# Designing a minibinder against valyl-tRNA synthetase

How do you cover a protein surface that is partly greasy and partly charged? This mostly helical site on valyl-tRNA synthetase from Actinomycetes sets aromatic rings and a methionine beside histidines, basic side chains and exposed backbone. A binder has to shield the nonpolar parts from water without leaving buried polar groups unpaired.

Target sequence: MSFQAYLDTIEEKTGLTPRQLIEIAQSRGYDDASVKAGVILDWLKADYGLGRGHGMALVHVIKRGPQIDAKHVGTTGSHSDESDVLWLDGKATKPA

Starting binder, 93 residues: DYEIDYDDSDGNIDGFVDAIVKTANKPYLSKIRIVEVLNVIYSDDDDEYVFVLIRAIVEDKNGKEEIRDIGFFVAKYKDGGKIKYRLLEVEEP

Structure prediction before any mutation:
Amino acid sequence: MSFQAYLDTIEEKTGLTPRQLIEIAQSRGYDDASVKAGVILDWLKADYGLGRGHGMALVHVIKRGPQIDAKHVGTTGSHSDESDVLWLDGKATKPA
Amino acid sequence: DYEIDYDDSDGNIDGFVDAIVKTANKPYLSKIRIVEVLNVIYSDDDDEYVFVLIRAIVEDKNGKEEIRDIGFFVAKYKDGGKIKYRLLEVEEP
Repeated sequence: MSFQAYLDTIEEKTGLTPRQLIEIAQSRGYDDASVKAGVILDWLKADYGLGRGHGMALVHVIKRGPQIDAKHVGTTGSHSDESDVLWLDGKATKPA
Repeated sequence: DYEIDYDDSDGNIDGFVDAIVKTANKPYLSKIRIVEVLNVIYSDDDDEYVFVLIRAIVEDKNGKEEIRDIGFFVAKYKDGGKIKYRLLEVEEP
């Protein structure tokens, strides 16, 4: 189980894939480094009813893409390996 | 909304996660025991939020234990020049 489960729930709740939501965020300029996470989280709660934990999953992919980077991983092996590349194109299209 | 008792000078992710879980256990009768830290995600380079995802054993009010993945939404802030943390939300996937 991983971060992907948060994205899957977002799709179930909103009816939109993570990529569709990223594209909407990009149209609002939210991929700009100057836009703080709180702005994005407030938008996701207001427009889609998402909690901030789920919203952080989207903040990550909006700003950094589908790969989970070990920016502040504690001990070796506390992060998932790089196979944690997130699937953004919807549950129906996920590879088997 | 609970202040987390953690000294950022230690720079220890396991200590940070332990402090978060200890904070989450204080106001509730349930017990959360860490199995594995799955992800730690910072909001940006000047972090105002940290999201910590763990795999845990959770004991409910009836004493039943389950393995669950639990996310903790944490605010990072400065108070008197010191970095402090506050647990804002607890969310499962």

Every structure and binding outcome here is computed rather than measured.

In the starting model, the binder lays a sheet against the site. Its I41, Y49, F51, L53 and F73 cover a patch that includes target F3, Y6 and M56, while its E91 hydrogen-bonds to the target backbone from R52 to H54. Each variant edits the working design, meaning the best binder so far, and is compared with it.

## V37I

Would V37I tighten or loosen the grip on the target?

Prediction: Neither, likely. Binder V37, on the first strand, has no stable partner, and the slightly larger isoleucine only grazes target K71. The edit is not kept.

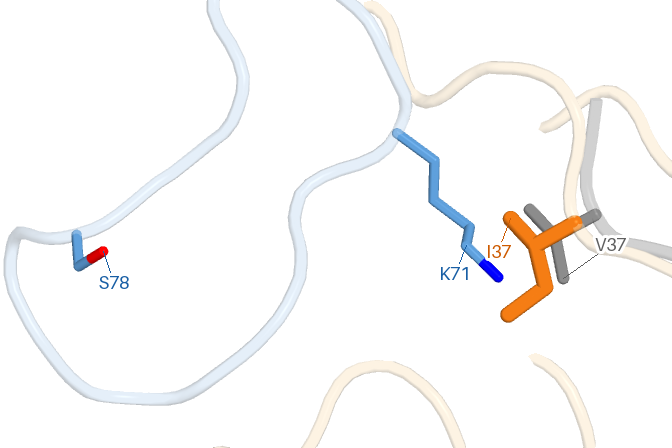
V37I near target K71 and S78, with the old side chain gray, the new one orange and target residues blue. Only one of the repeated predictions is pictured each time, with dashes for its possible hydrogen bonds; the text follows the consensus of the predictions, so the two can differ.

## D47N

If the binder carried D47N, would its binding get stronger?

Prediction: No, it would stay about the same. Neither aspartate nor asparagine engages the target from this loop position. Binder D45 loses its salt bridge to target R64 at no evident cost. D47 stays.

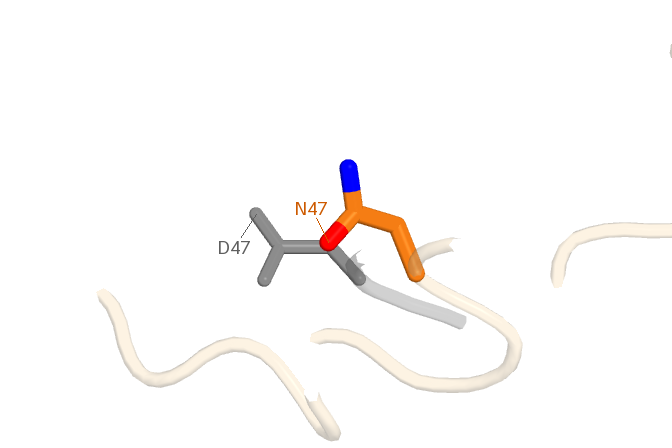
D47N, with no target residue close enough to draw.

## D44N/E92R

Gain, loss or no change from D44N/E92R?

Prediction: No change. Both loop positions only skim the target before and after, which may be why removing one charge and reversing another matters so little. Neither edit is kept.

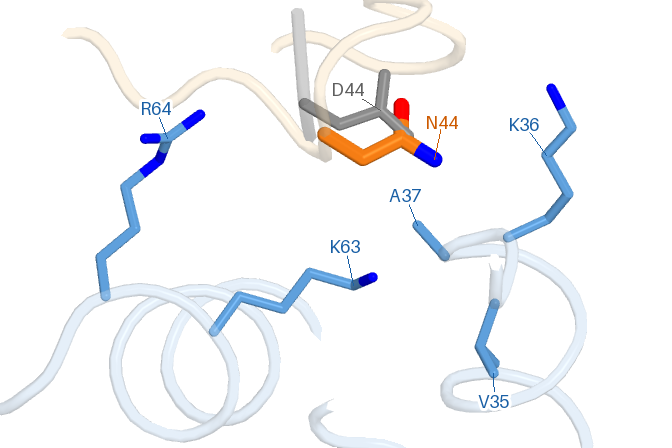
D44N beside target V35, K36, A37, K63 and R64.

## L53H/P93F

Would L53H/P93F tighten or loosen the grip?

Prediction: Probably neither. On the second strand, histidine keeps leucine's contact with target Y6 and adds a hydrogen bond to it. At the binder's tail, phenylalanine rests on target H54, whereas proline lies against A5 and Y6. The binder shifts position for no net benefit, and the working design stands.

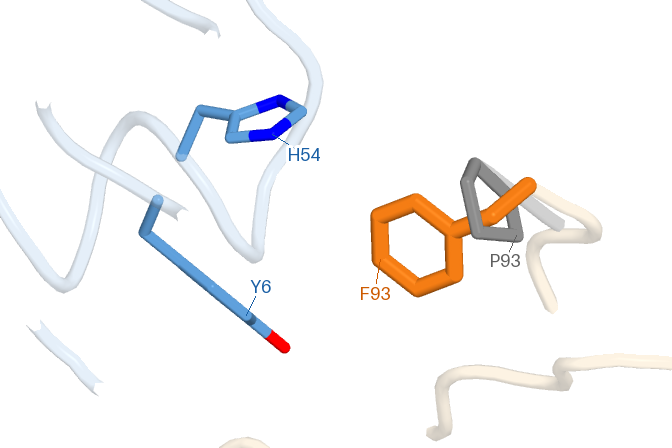
P93F near target Y6 and H54, with the old binder laid onto the new pose.

## I13H/L53T

Would binding get stronger with I13H/L53T?

Prediction: No, it would hold about level. Position 13, in the binder's first helix, lets go of target V73, while threonine at 53 gives up target S2 but still reaches Y6. Neither edit carries forward.

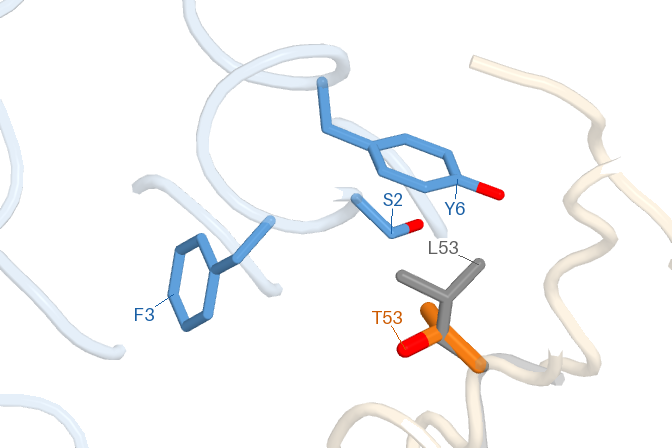
L53T with target S2, F3 and Y6.

## D44E

Gain, loss or no change from D44E?

Prediction: No change. The longer glutamate turns a glancing contact with target R64 into a salt bridge, but binder D45 loses its own bridge to that arginine. One acid seems simply to replace another, and D44 stays.

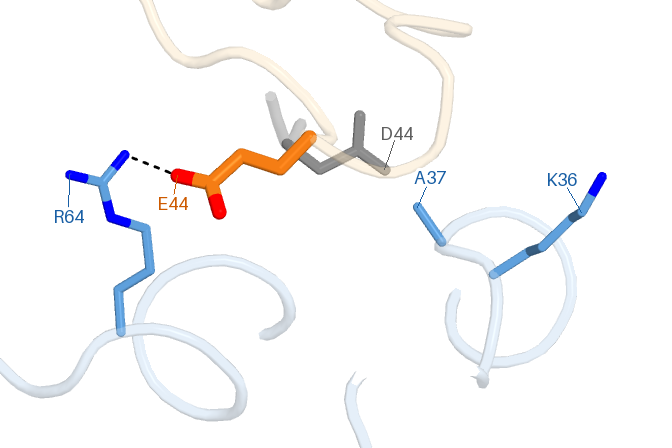
D44E with target K36, A37 and R64.

## I41K/E91F

Would I41K/E91F tighten or loosen the grip?

Prediction: Loosen it, by a lot. The variant cannot be placed reliably on the target, so its contacts are unknown. Lysine puts a charge where binder I41 meets target F3 and H60, and phenylalanine cannot make the side-chain hydrogen bonds of E91 on the binder's fourth strand. Either could be responsible, and both are dropped.

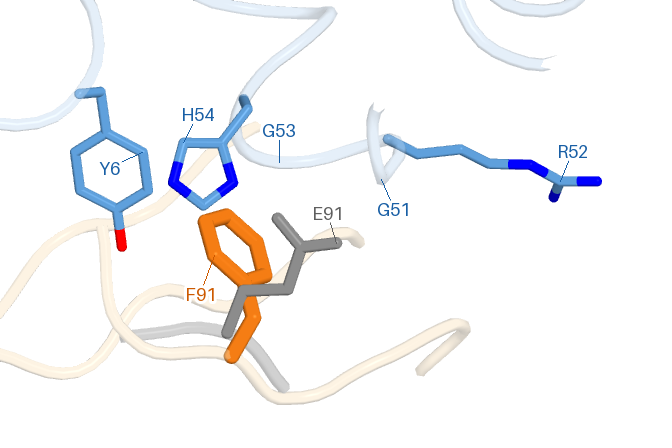
E91F laid onto the earlier pose, near target Y6, G51, R52, G53 and H54.

## L38E

If the binder carried L38E, would its binding get stronger?

Prediction: Yes, it would. Leucine at this first-strand position has no lasting contact, whereas glutamate hydrogen-bonds to target S2, whose hydroxyl plausibly suits a carboxylate. Nearby, binder N39 settles against target F3 and binder I41 against target M56, which may also help. L38E enters the working design.

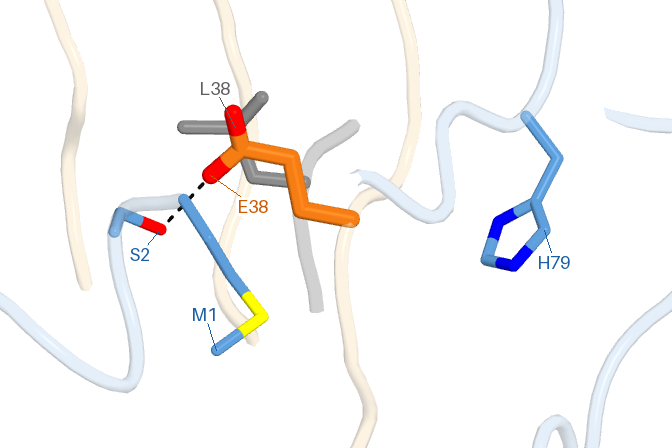
L38E with target M1, S2 and H79.

## V35R/P93L

Gain, loss or no change from V35R/P93L?

Prediction: A large loss. Arginine replaces an unengaged first-strand valine and only brushes target T76. Leucine still lies against target A5 and Y6, but lacks the backbone hydrogen bonds that binder P93 now makes to target T9 and H54. Binder G71 also loses its backbone bond to target Y6. The blame cannot be divided, and neither edit is kept.

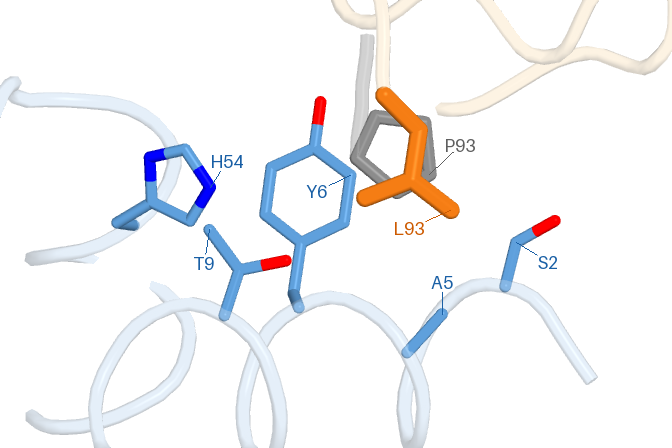
P93L among target S2, A5, Y6, T9 and H54.

## P93S

Would P93S tighten or loosen the grip?

Prediction: Loosen it. Serine keeps the contacts with target A5, Y6 and T9 but loses the backbone bond to H54. Reaching that histidine may matter, since the leucine variant also loses it while the tolerated phenylalanine variant rests on it. Proline stays.

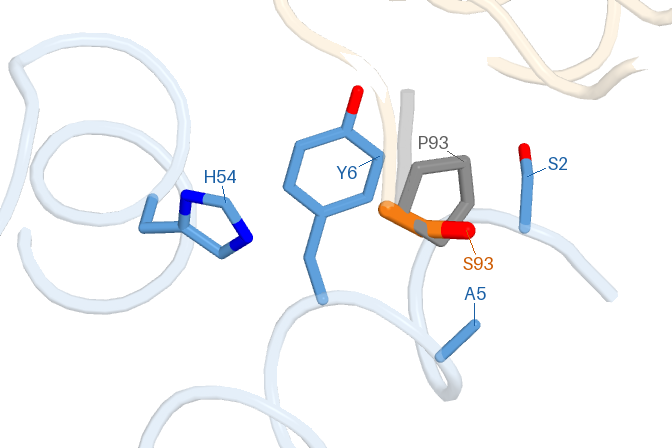
P93S with target S2, A5, Y6 and H54.

## S43I

Would S43I make binding stronger?

Prediction: No, it would stay about the same. This loop residue trades target M56 for V59, K63 and a backbone bond to R64, while binder D46 loses its salt bridge to target K36. The changes appear to cancel, and S43 stays.

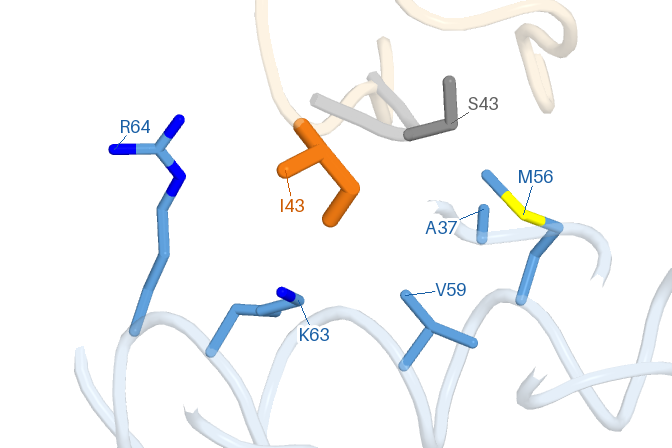
S43I with target A37, M56, V59, K63 and R64.

## G11N/V37L

Gain, loss or no change from G11N/V37L?

Prediction: Gain. Where valine only grazes target H72, leucine lies against T75 and forms a backbone-to-backbone hydrogen bond with G74. Binder Y42 also regains target H72. Loop position 11 has no stable contact either way, so V37L is the likelier cause, though it is not tested alone. Both edits join the working design.

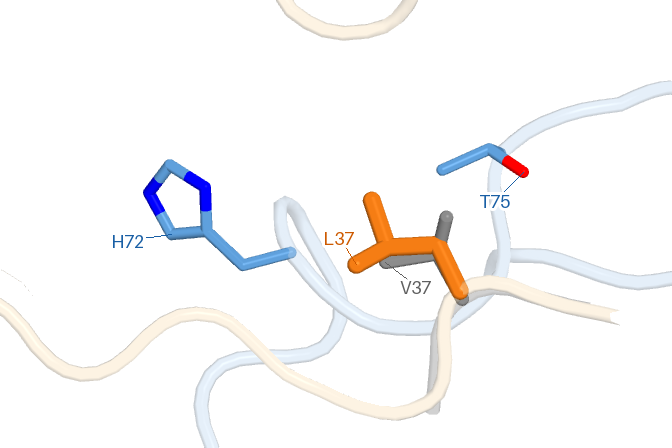
V37L beside target H72 and T75.

## L37A/E92F

Would L37A/E92F tighten or loosen the grip?

Prediction: Loosen it. Alanine touches target V73 but gives up leucine's hold on G74 and T75, while binder position 92 remains peripheral. This again suggests, without proving, that leucine helps secure that target loop. Both edits are dropped.

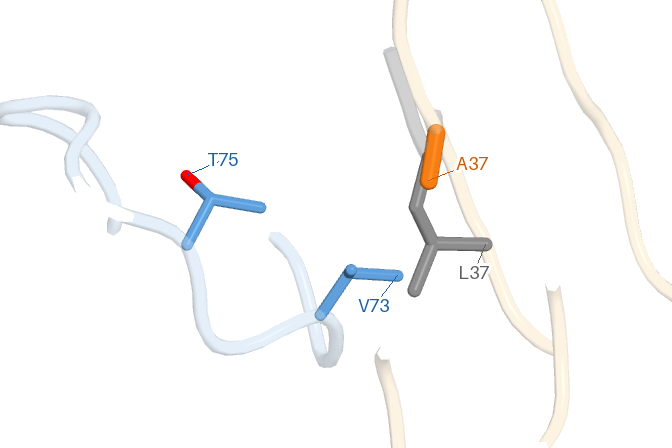
L37A beside target V73 and T75.

## L53I

If the binder carried L53I, would its binding get stronger?

Prediction: No, it would be much the same. Isoleucine loses target F3 but keeps Y6, as histidine and threonine do here. The position seems tolerant while that contact holds. L53 stays.

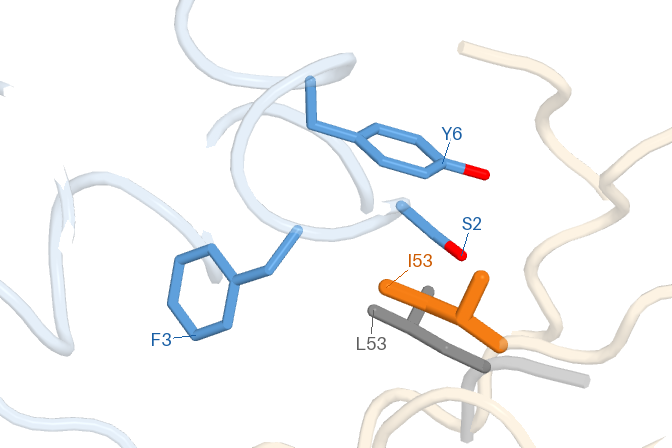
L53I with target S2, F3 and Y6.

## F51L

Gain, loss or no change from F51L?

Prediction: Loss. From the second strand, phenylalanine spans target Y6, G53 and M56. Leucine no longer reaches Y6, and binder I41 and E91 shed contacts too. A broad ring probably fills the space over the target's glycine better. F51 stays.

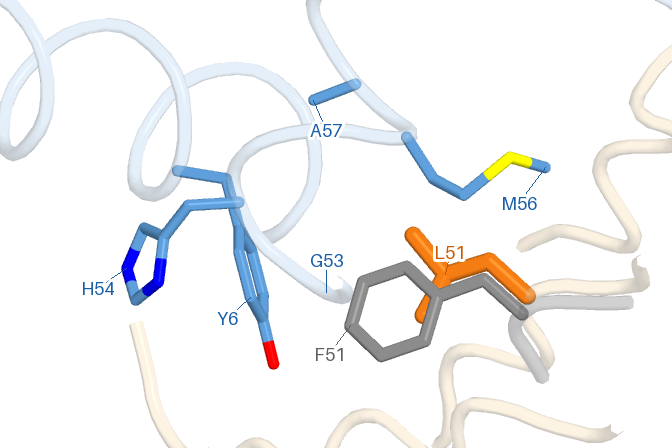
F51L with target Y6, G53, H54, M56 and A57.

## N39W

Would N39W tighten or loosen the grip?

Prediction: Loosen it. On the first strand, asparagine touches target F3, while tryptophan also reaches M1, I68, H72 and V73. The contacts do not explain the decline, a reminder that touching more need not mean fitting better. N39 stays.

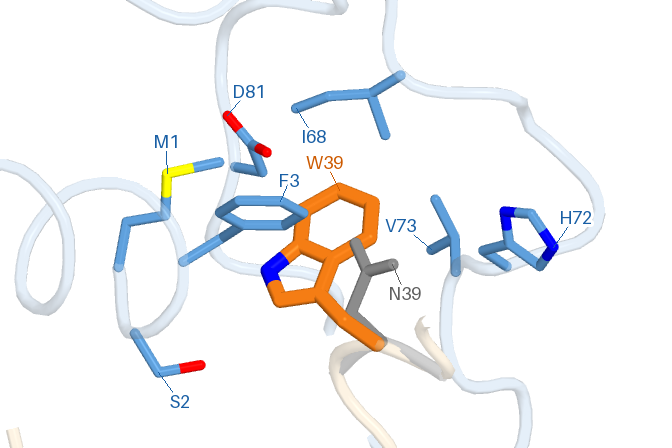
N39W among target M1, S2, F3, I68, H72, V73 and D81.

## I41E/F51H

Would binding get stronger with I41E/F51H?

Prediction: No, it would weaken instead. Glutamate leaves target F3 and gains a hydrogen bond to H60 and a salt bridge to R64. Histidine keeps phenylalanine's partners and hydrogen-bonds to target Y6. The new bonds may not repay the cost of burying polar groups against target M56. Neither edit is kept.

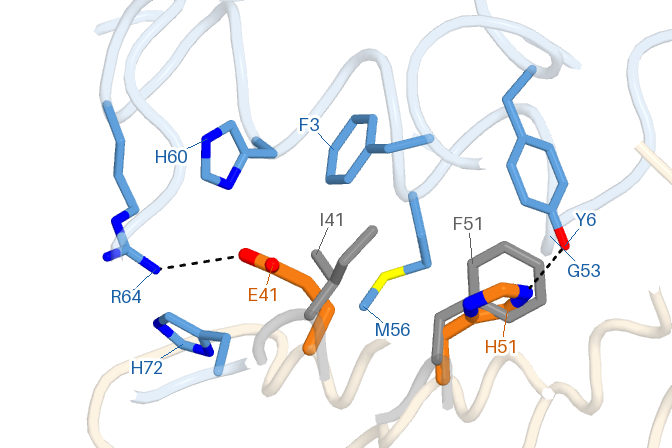
I41E/F51H with target F3, Y6, G53, M56, H60, R64 and H72.

## D1G/E89S

Gain, loss or no change from D1G/E89S?

Prediction: Gain. On the fourth strand, serine gives up all of glutamate's contacts with target R52, including a salt bridge, and binder position 1 engages nothing before or after. The contacts offer no explanation, and neither edit can be credited alone. Both are kept.

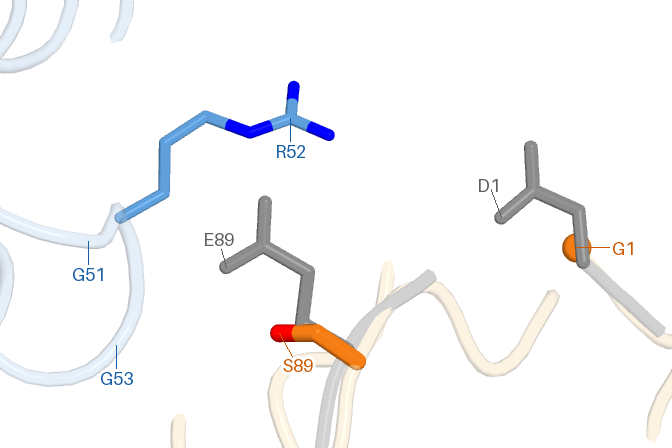
E89S and D1G, with target G51, R52 and G53.

## The design with D1G/G11N/V37L/L38E/E89S

The best design overall: GYEIDYDDSDNNIDGFVDAIVKTANKPYLSKIRIVELENVIYSDDDDEYVFVLIRAIVEDKNGKEEIRDIGFFVAKYKDGGKIKYRLLSVEEP

It is predicted to bind far better than the starting design, and its interface is modelled with confidence.

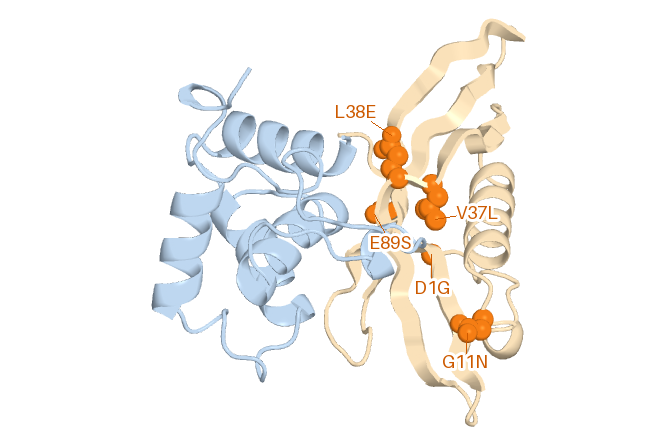
The final complex, with the target pale blue, the binder pale orange and side chains that differ from the start as orange spheres.

## What this target wants from a binder

The predictions favor a nonpolar center, with binder I41, Y49, F51, L53 and F73 covering target F3, Y6, L41, G53 and M56. Position 51 prefers phenylalanine to leucine, while 53 is more forgiving. Both variants with a charge at 41 fare worse, although each carries a second edit.

Around that center, they favor well-placed hydrogen bonds: binder E38 to target S2, binder E91 to target G53 and H54, and the backbones of binder V40 and G71 to target H72 and Y6, respectively. Proline is a good choice at 93. Leucine at 37 and serine at 89 each arrive in a favorable pair, though neither is a steady contact in the final model.

The models argue against tryptophan at 39, serine at 93, and making 41 and 51 polar together, and they suggest caution in replacing E91. Adjusting charges in the binder loop around 44 to 47 brings no predicted benefit, even when it creates a new salt bridge.